# Side-chain substitutions at a nanobody interface with a Gordonia DUF4333 protein

The target is a DUF4333 domain-containing protein from Gordonia.

Target sequence: MRARIAGGIAAAAVVFAGLTGCSVEASVGGKSVSKSELETKAKAALQPQVNVTFDEFRCQGGLELKTGKTQQCAIQFNNQWQIVNVTATDDDGKFNVKTVPGIVPQPEWAK

Starting nanobody, numbered sequentially along the chain: DVQLQASGGGSVQAGGSLRLSCVASQNIEDFFLMGWYRQVPGSQRERVALIFDIGTDYAGSVEGRFTISRDNAKNSIYLQMNNLKPEDSAVYYCRAFDGRSYWGQGTQVTVSS

All structures and effects on binding described here are computational predictions, not measurements.

## The CDR2 face and neighbouring loops

The first round combines L50Y and F52H in the binder's CDR2 with G99D in CDR3. Leu50 and Phe52 both rest against target Val50, while Gly99 only grazes target Val97. Following these substitutions, the complex is predicted to be less stable, and the starting design remains the baseline. The variant cannot be placed reliably on the target, and no one substitution can be blamed.

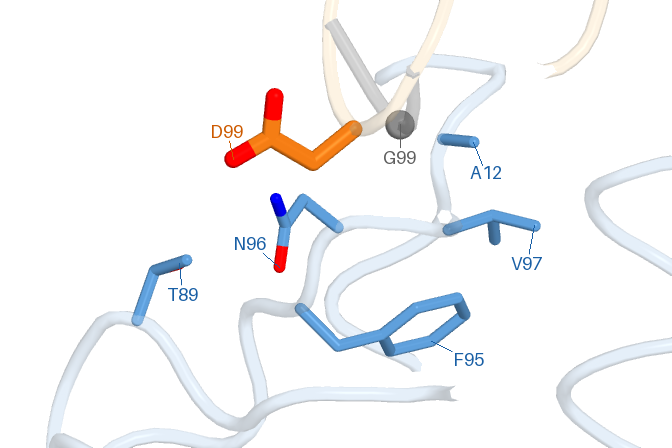
G99D, overlaid on the earlier pose near target Phe95, Asn96 and Val97, with the old side chain gray, the new one orange and target residues blue. Here and below, any dashes link polar atoms that lie close in one sampled model; a bond that most other predictions lack is treated as absent in the text.

The second round introduces E29F, I54L and D57S. In the binder, Glu29 brushes target Pro101, Ile54 lies against target Ile75, Phe77 and Gln82, and Asp57 meets target Asn51 and Val52. This variant is predicted to bind more strongly and becomes the baseline. In a shifted pose, Phe29 settles on target Pro101, Leu54 additionally reaches target Gln80 and Trp81, and Ser57 has no lasting partner. An aromatic ring against proline and a differently branched aliphatic chain could both improve packing, but their contributions are not separated.

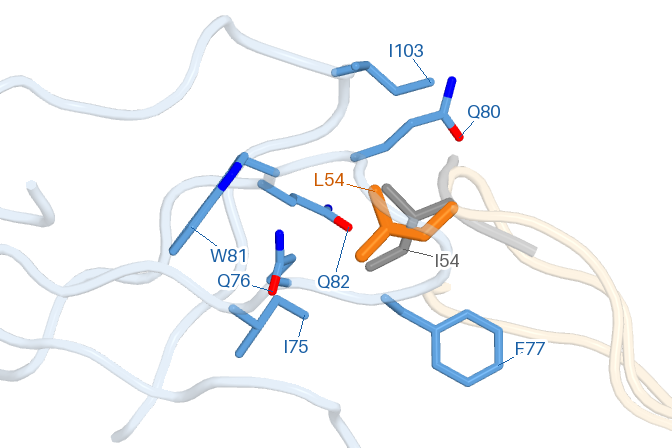
I54L beside target Ile75, Phe77, Gln80, Trp81 and Gln82.

## The aromatic residues of CDR2 and CDR3

Round three makes F52V, replacing a ring that now contacts target Val52 and Phe77. The target is expected to be bound far worse than by the baseline. No dependable pose emerges; valine is hydrophobic but is probably too short to span this patch.

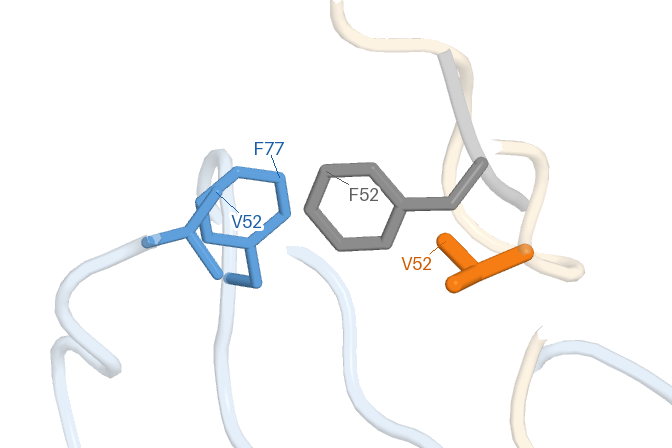
F52V with target Val52 and Phe77.

Round four tests F97N in CDR3, where Phe97 touches target Val24, Gln49 and Val50. The modelled complex is less stable. Asn97 holds no steady contact, and binder Leu54 also loses target Trp81. A small amide apparently cannot replace the ring's broad nonpolar surface.

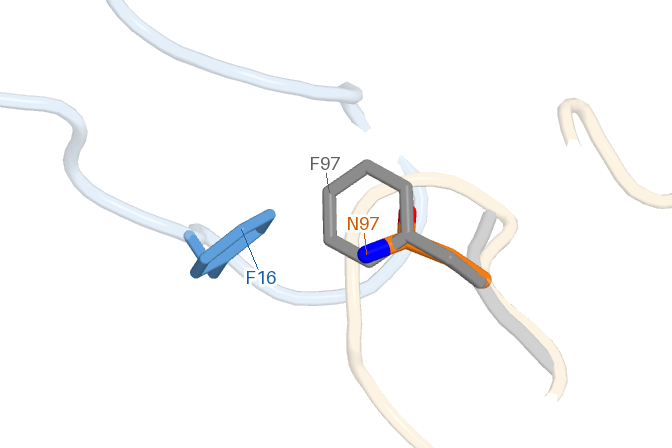
F97N with target Phe16, the old binder overlaid on the new pose.

In round five, F52T again replaces the ring lying against target Val52 and Phe77. The variant is predicted to bind much less strongly, and its placement is uncertain. Threonine resembles valine in shape and adds a hydroxyl, so it probably leaves the same nonpolar patch uncovered.

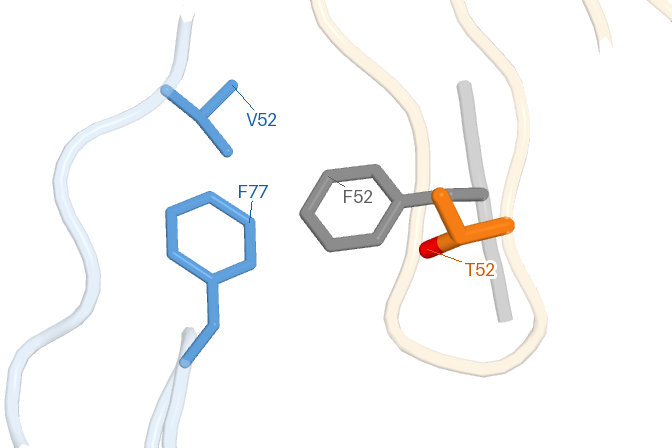
F52T with target Val52 and Phe77.

Round six applies F97T to the ring that meets target Val24, Gln49 and Val50. Predicted binding falls far below that of the baseline, with no reliable pose. Both small polar replacements thus point to a need for nonpolar bulk, although the contacts do not explain why threonine fares worse than asparagine.

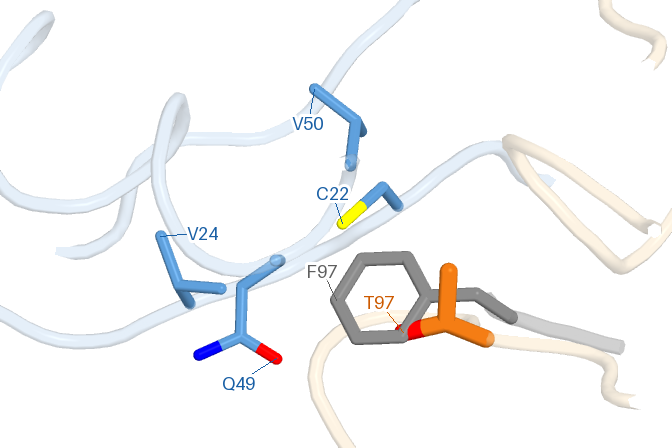
F97T with target Cys22, Val24, Gln49 and Val50.

## CDR1 and the surface around target Val50

Round seven combines F32L, L54S and R100M. Binder Phe32 lies among target Cys22, Val50, Phe54, Ile75 and Thr99; Leu54 covers target Ile75, Phe77 and Gln80 to Gln82; Arg100 has no regular partner. The complex is computed to be far less stable, and its geometry is unresolved. Shrinking two well-packed hydrophobic side chains is a plausible cause, though neither change is isolated.

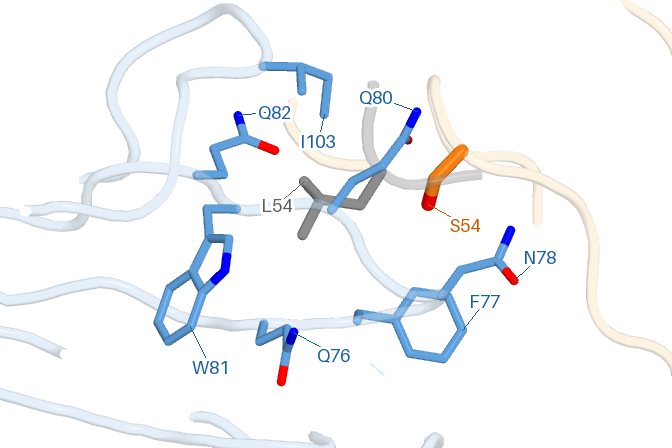
L54S with target Phe77, Gln80, Trp81 and Gln82.

Round eight makes L33R in CDR1, where Leu33 leans on target Val50. The variant is expected to bind much more weakly. It adopts no convincing pose, perhaps because a long, charged side chain is hard to accommodate against a nonpolar valine.

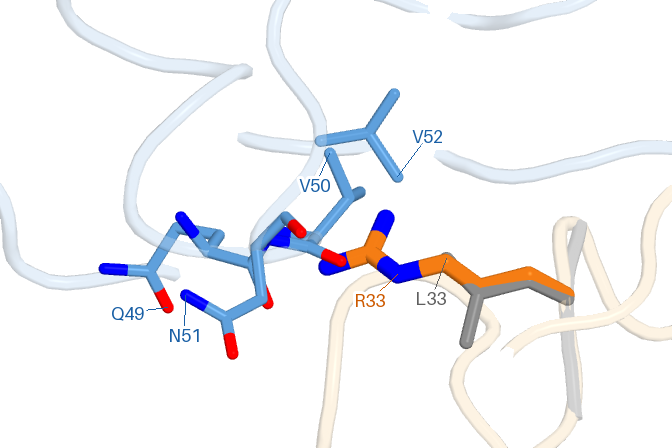
L33R, overlaid on the earlier pose, with target Gln49, Val50, Asn51 and Val52.

Round nine tests L50F at a CDR2 leucine that now touches target Asn51. The target is predicted to be bound worse than by the baseline. Binder Phe50 reaches target Val50 as well as Asn51, but the pose shifts. The larger ring may gain its local contact at the expense of the overall fit.

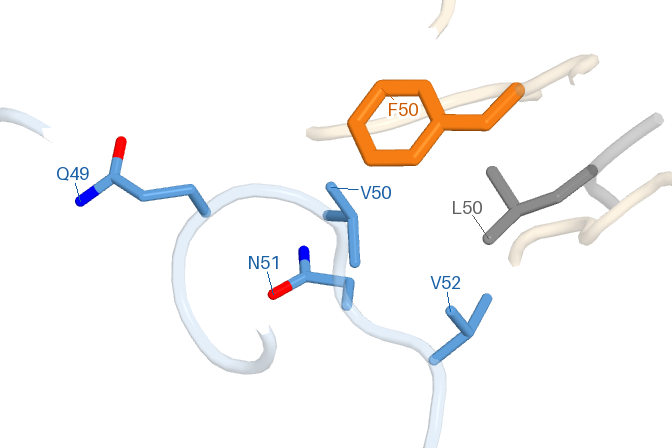
L50F with target Gln49, Val50, Asn51 and Val52.

Round ten brings together F32H, F52Y and Y102F. Binder Phe32 occupies the largely nonpolar patch around target Val50 and Ile75, Phe52 meets target Val52 and Phe77, and Tyr102 makes no persistent contact. The modelled complex is far less stable and lacks a well-defined arrangement. All three positions remain aromatic, so added polarity at the contacting rings is a possible explanation.

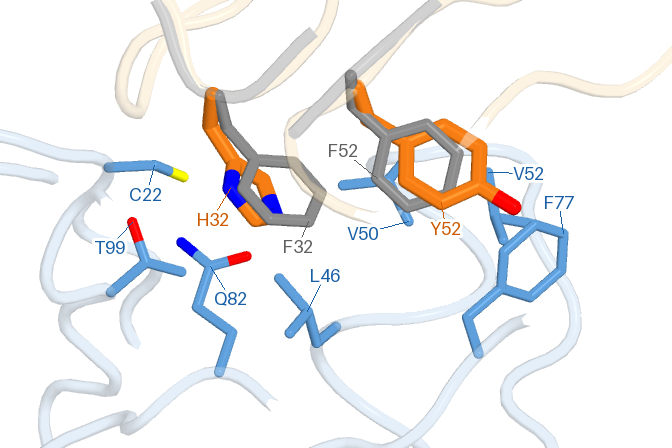
F32H and F52Y, overlaid on the earlier pose, with target Cys22, Val50, Val52, Phe77 and Thr99.

Round eleven combines F32K, D98L and Y102W. Phe32 fills the same patch, Asp98 forms a backbone-to-backbone hydrogen bond with target Ser23, and Tyr102 has no steady partner. Predicted binding is much weaker, and no trustworthy pose results. Burying a lysine charge would probably be costly, although the other substitutions may also disturb CDR3.

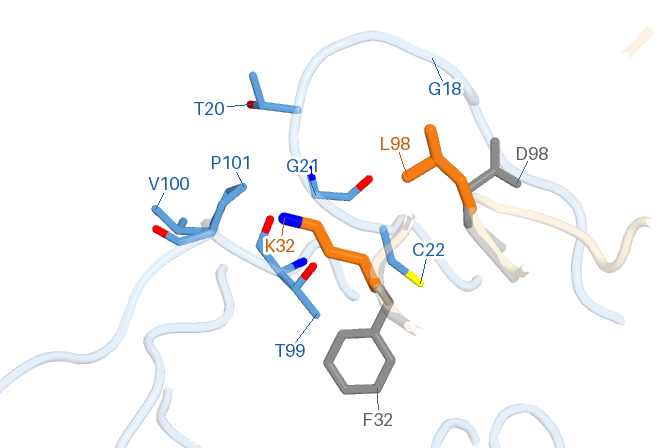
F32K and D98L, overlaid on the earlier pose, with target Thr20, Cys22, Thr99 and Pro101.

## CDR2 and the surface around target Phe77

Round twelve makes L54F at the leucine contacting target Ile75, Phe77, Gln80, Trp81 and Gln82. The target is expected to be held far less well than by the baseline. The pose shifts, the new ring lacks the contacts with target Gln80 and Trp81, and binder Phe52 loses target Phe77. A rigid, bulkier side chain seems to disrupt its neighbour's packing as well as its own.

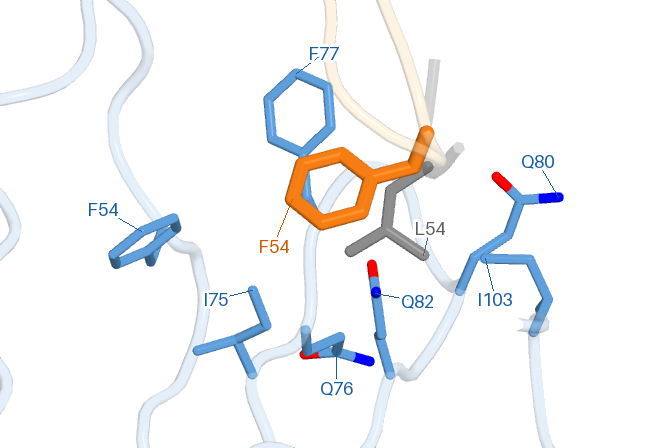
L54F with target Ile75, Phe77, Gln80 and Gln82.

Round thirteen introduces L33I, L50Q and L54Y. These leucines touch target Val50, target Asn51 and the patch around target Phe77, respectively. The complex is predicted to be far less stable, and the binder cannot be positioned with confidence. Tyrosine may pose the same steric problem as phenylalanine at binder position 54, but the other substitutions could contribute.

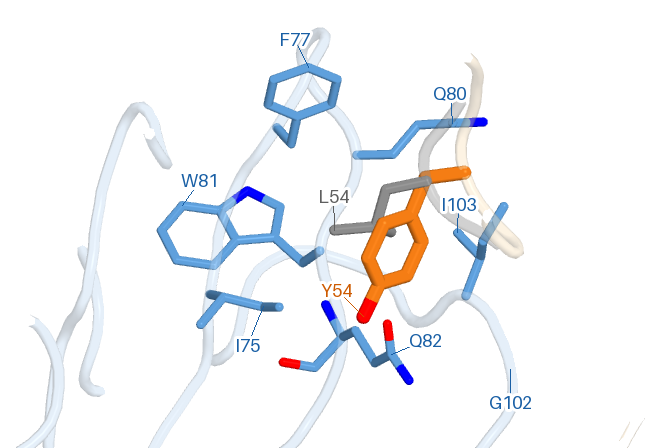
L54Y, overlaid on the earlier pose, with target Ile75, Phe77, Trp81 and Gln82.

Round fourteen tests F52H alone, at the ring against target Val52 and Phe77. The variant is computed to bind much less strongly, again without a settled pose. Histidine keeps a ring but is smaller and more polar. Together with valine and threonine, it suggests that this site needs both size and hydrophobicity.

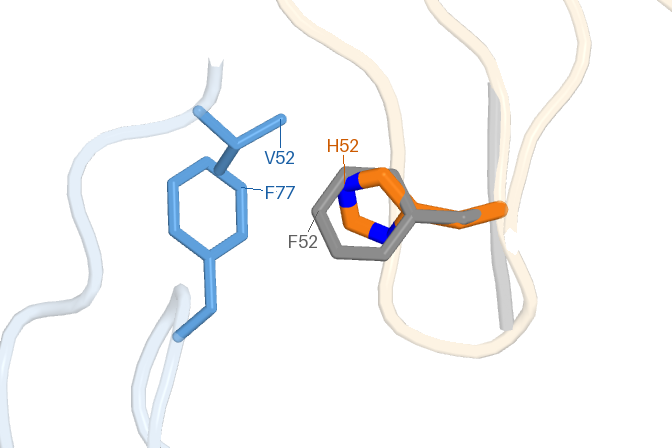
F52H, overlaid on the earlier pose, with target Val52 and Phe77.

## The CDR3 periphery and CDR1

Round fifteen applies R100G to the baseline, still the design from round two. Arg100 has no consistent target contact. The target is predicted to be bound better, and the substitution is carried forward. Gly100 likewise has no steady partner, while the pose shifts and binder Phe52 loses target Val52. The contacts do not explain the gain; removing a charge or freeing the loop backbone might.

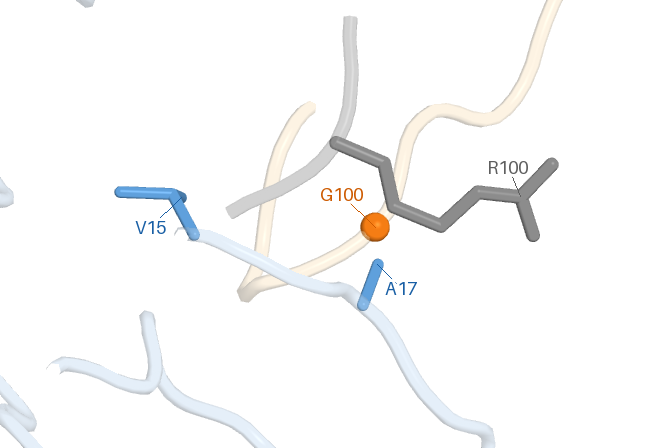
R100G with target Val15 and Ala17.

Round sixteen makes L33V, where Leu33 in the new baseline touches target Gln49 and Val50. The modelled complex is far more stable, and the substitution is kept. Val33 retains both partners in a shifted pose. A compact nonpolar side chain may let the surrounding loops seat better, consistent with the poor result for long, charged arginine.

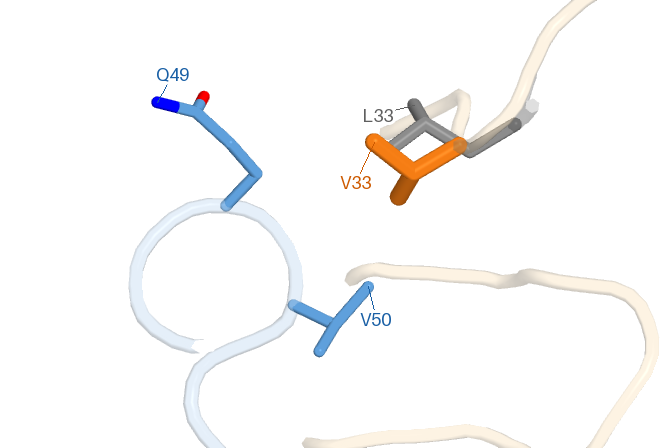
L33V with target Gln49 and Val50.

## The interface as a whole

The best design carries E29F, L33V, I54L, D57S and R100G. Its interface is modelled with confidence, and it is predicted to bind far better than the starting nanobody.

Final sequence: DVQLQASGGGSVQAGGSLRLSCVASQNIFDFFVMGWYRQVPGSQRERVALIFDLGTSYAGSVEGRFTISRDNAKNSIYLQMNNLKPEDSAVYYCRAFDGGSYWGQGTQVTVSS

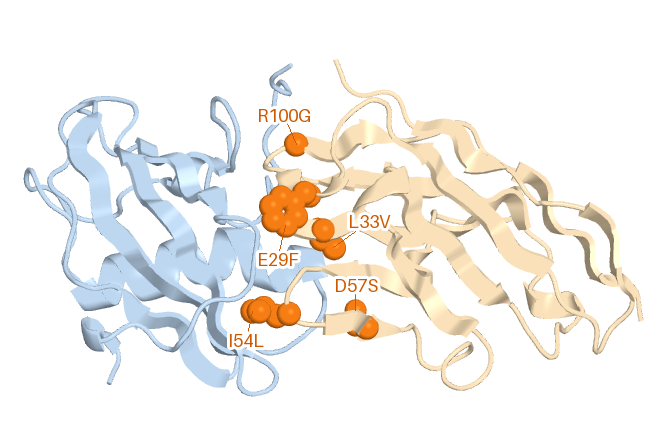
The final complex, with the target pale blue, the binder pale orange and side chains that differ from the start as orange spheres.

The predictions favor a closely fitted hydrophobic surface covering target Val50 and Phe77. In the binder, this means keeping Phe52 against target Val50, Val52 and Phe77, and Phe97 against target Gln49. Phe32, which meets target Leu46, Gln49, Val50 and Thr99, also appears worth keeping, though it is only replaced in combinations. Aliphatic residues are preferred beside these rings: valine at binder position 33 and leucine at 50 and 54.

Hydrogen bonds complete the modelled interface. Binder Arg95 bonds to target Gln49, Asp53 to target Gln82 and the Gly102 backbone, Ser57 to the target Val50 backbone, and the Leu54 backbone to target Asn78. Glycine is preferred to arginine at binder position 100, whereas Ser57 and Phe29, which rests on target Pro101, are supported only as part of a combined substitution.

The predictions disfavor smaller or more polar replacements for binder Phe52 and Phe97, arginine at position 33, and aromatic bulk at positions 50 and 54, even where that bulk adds a contact.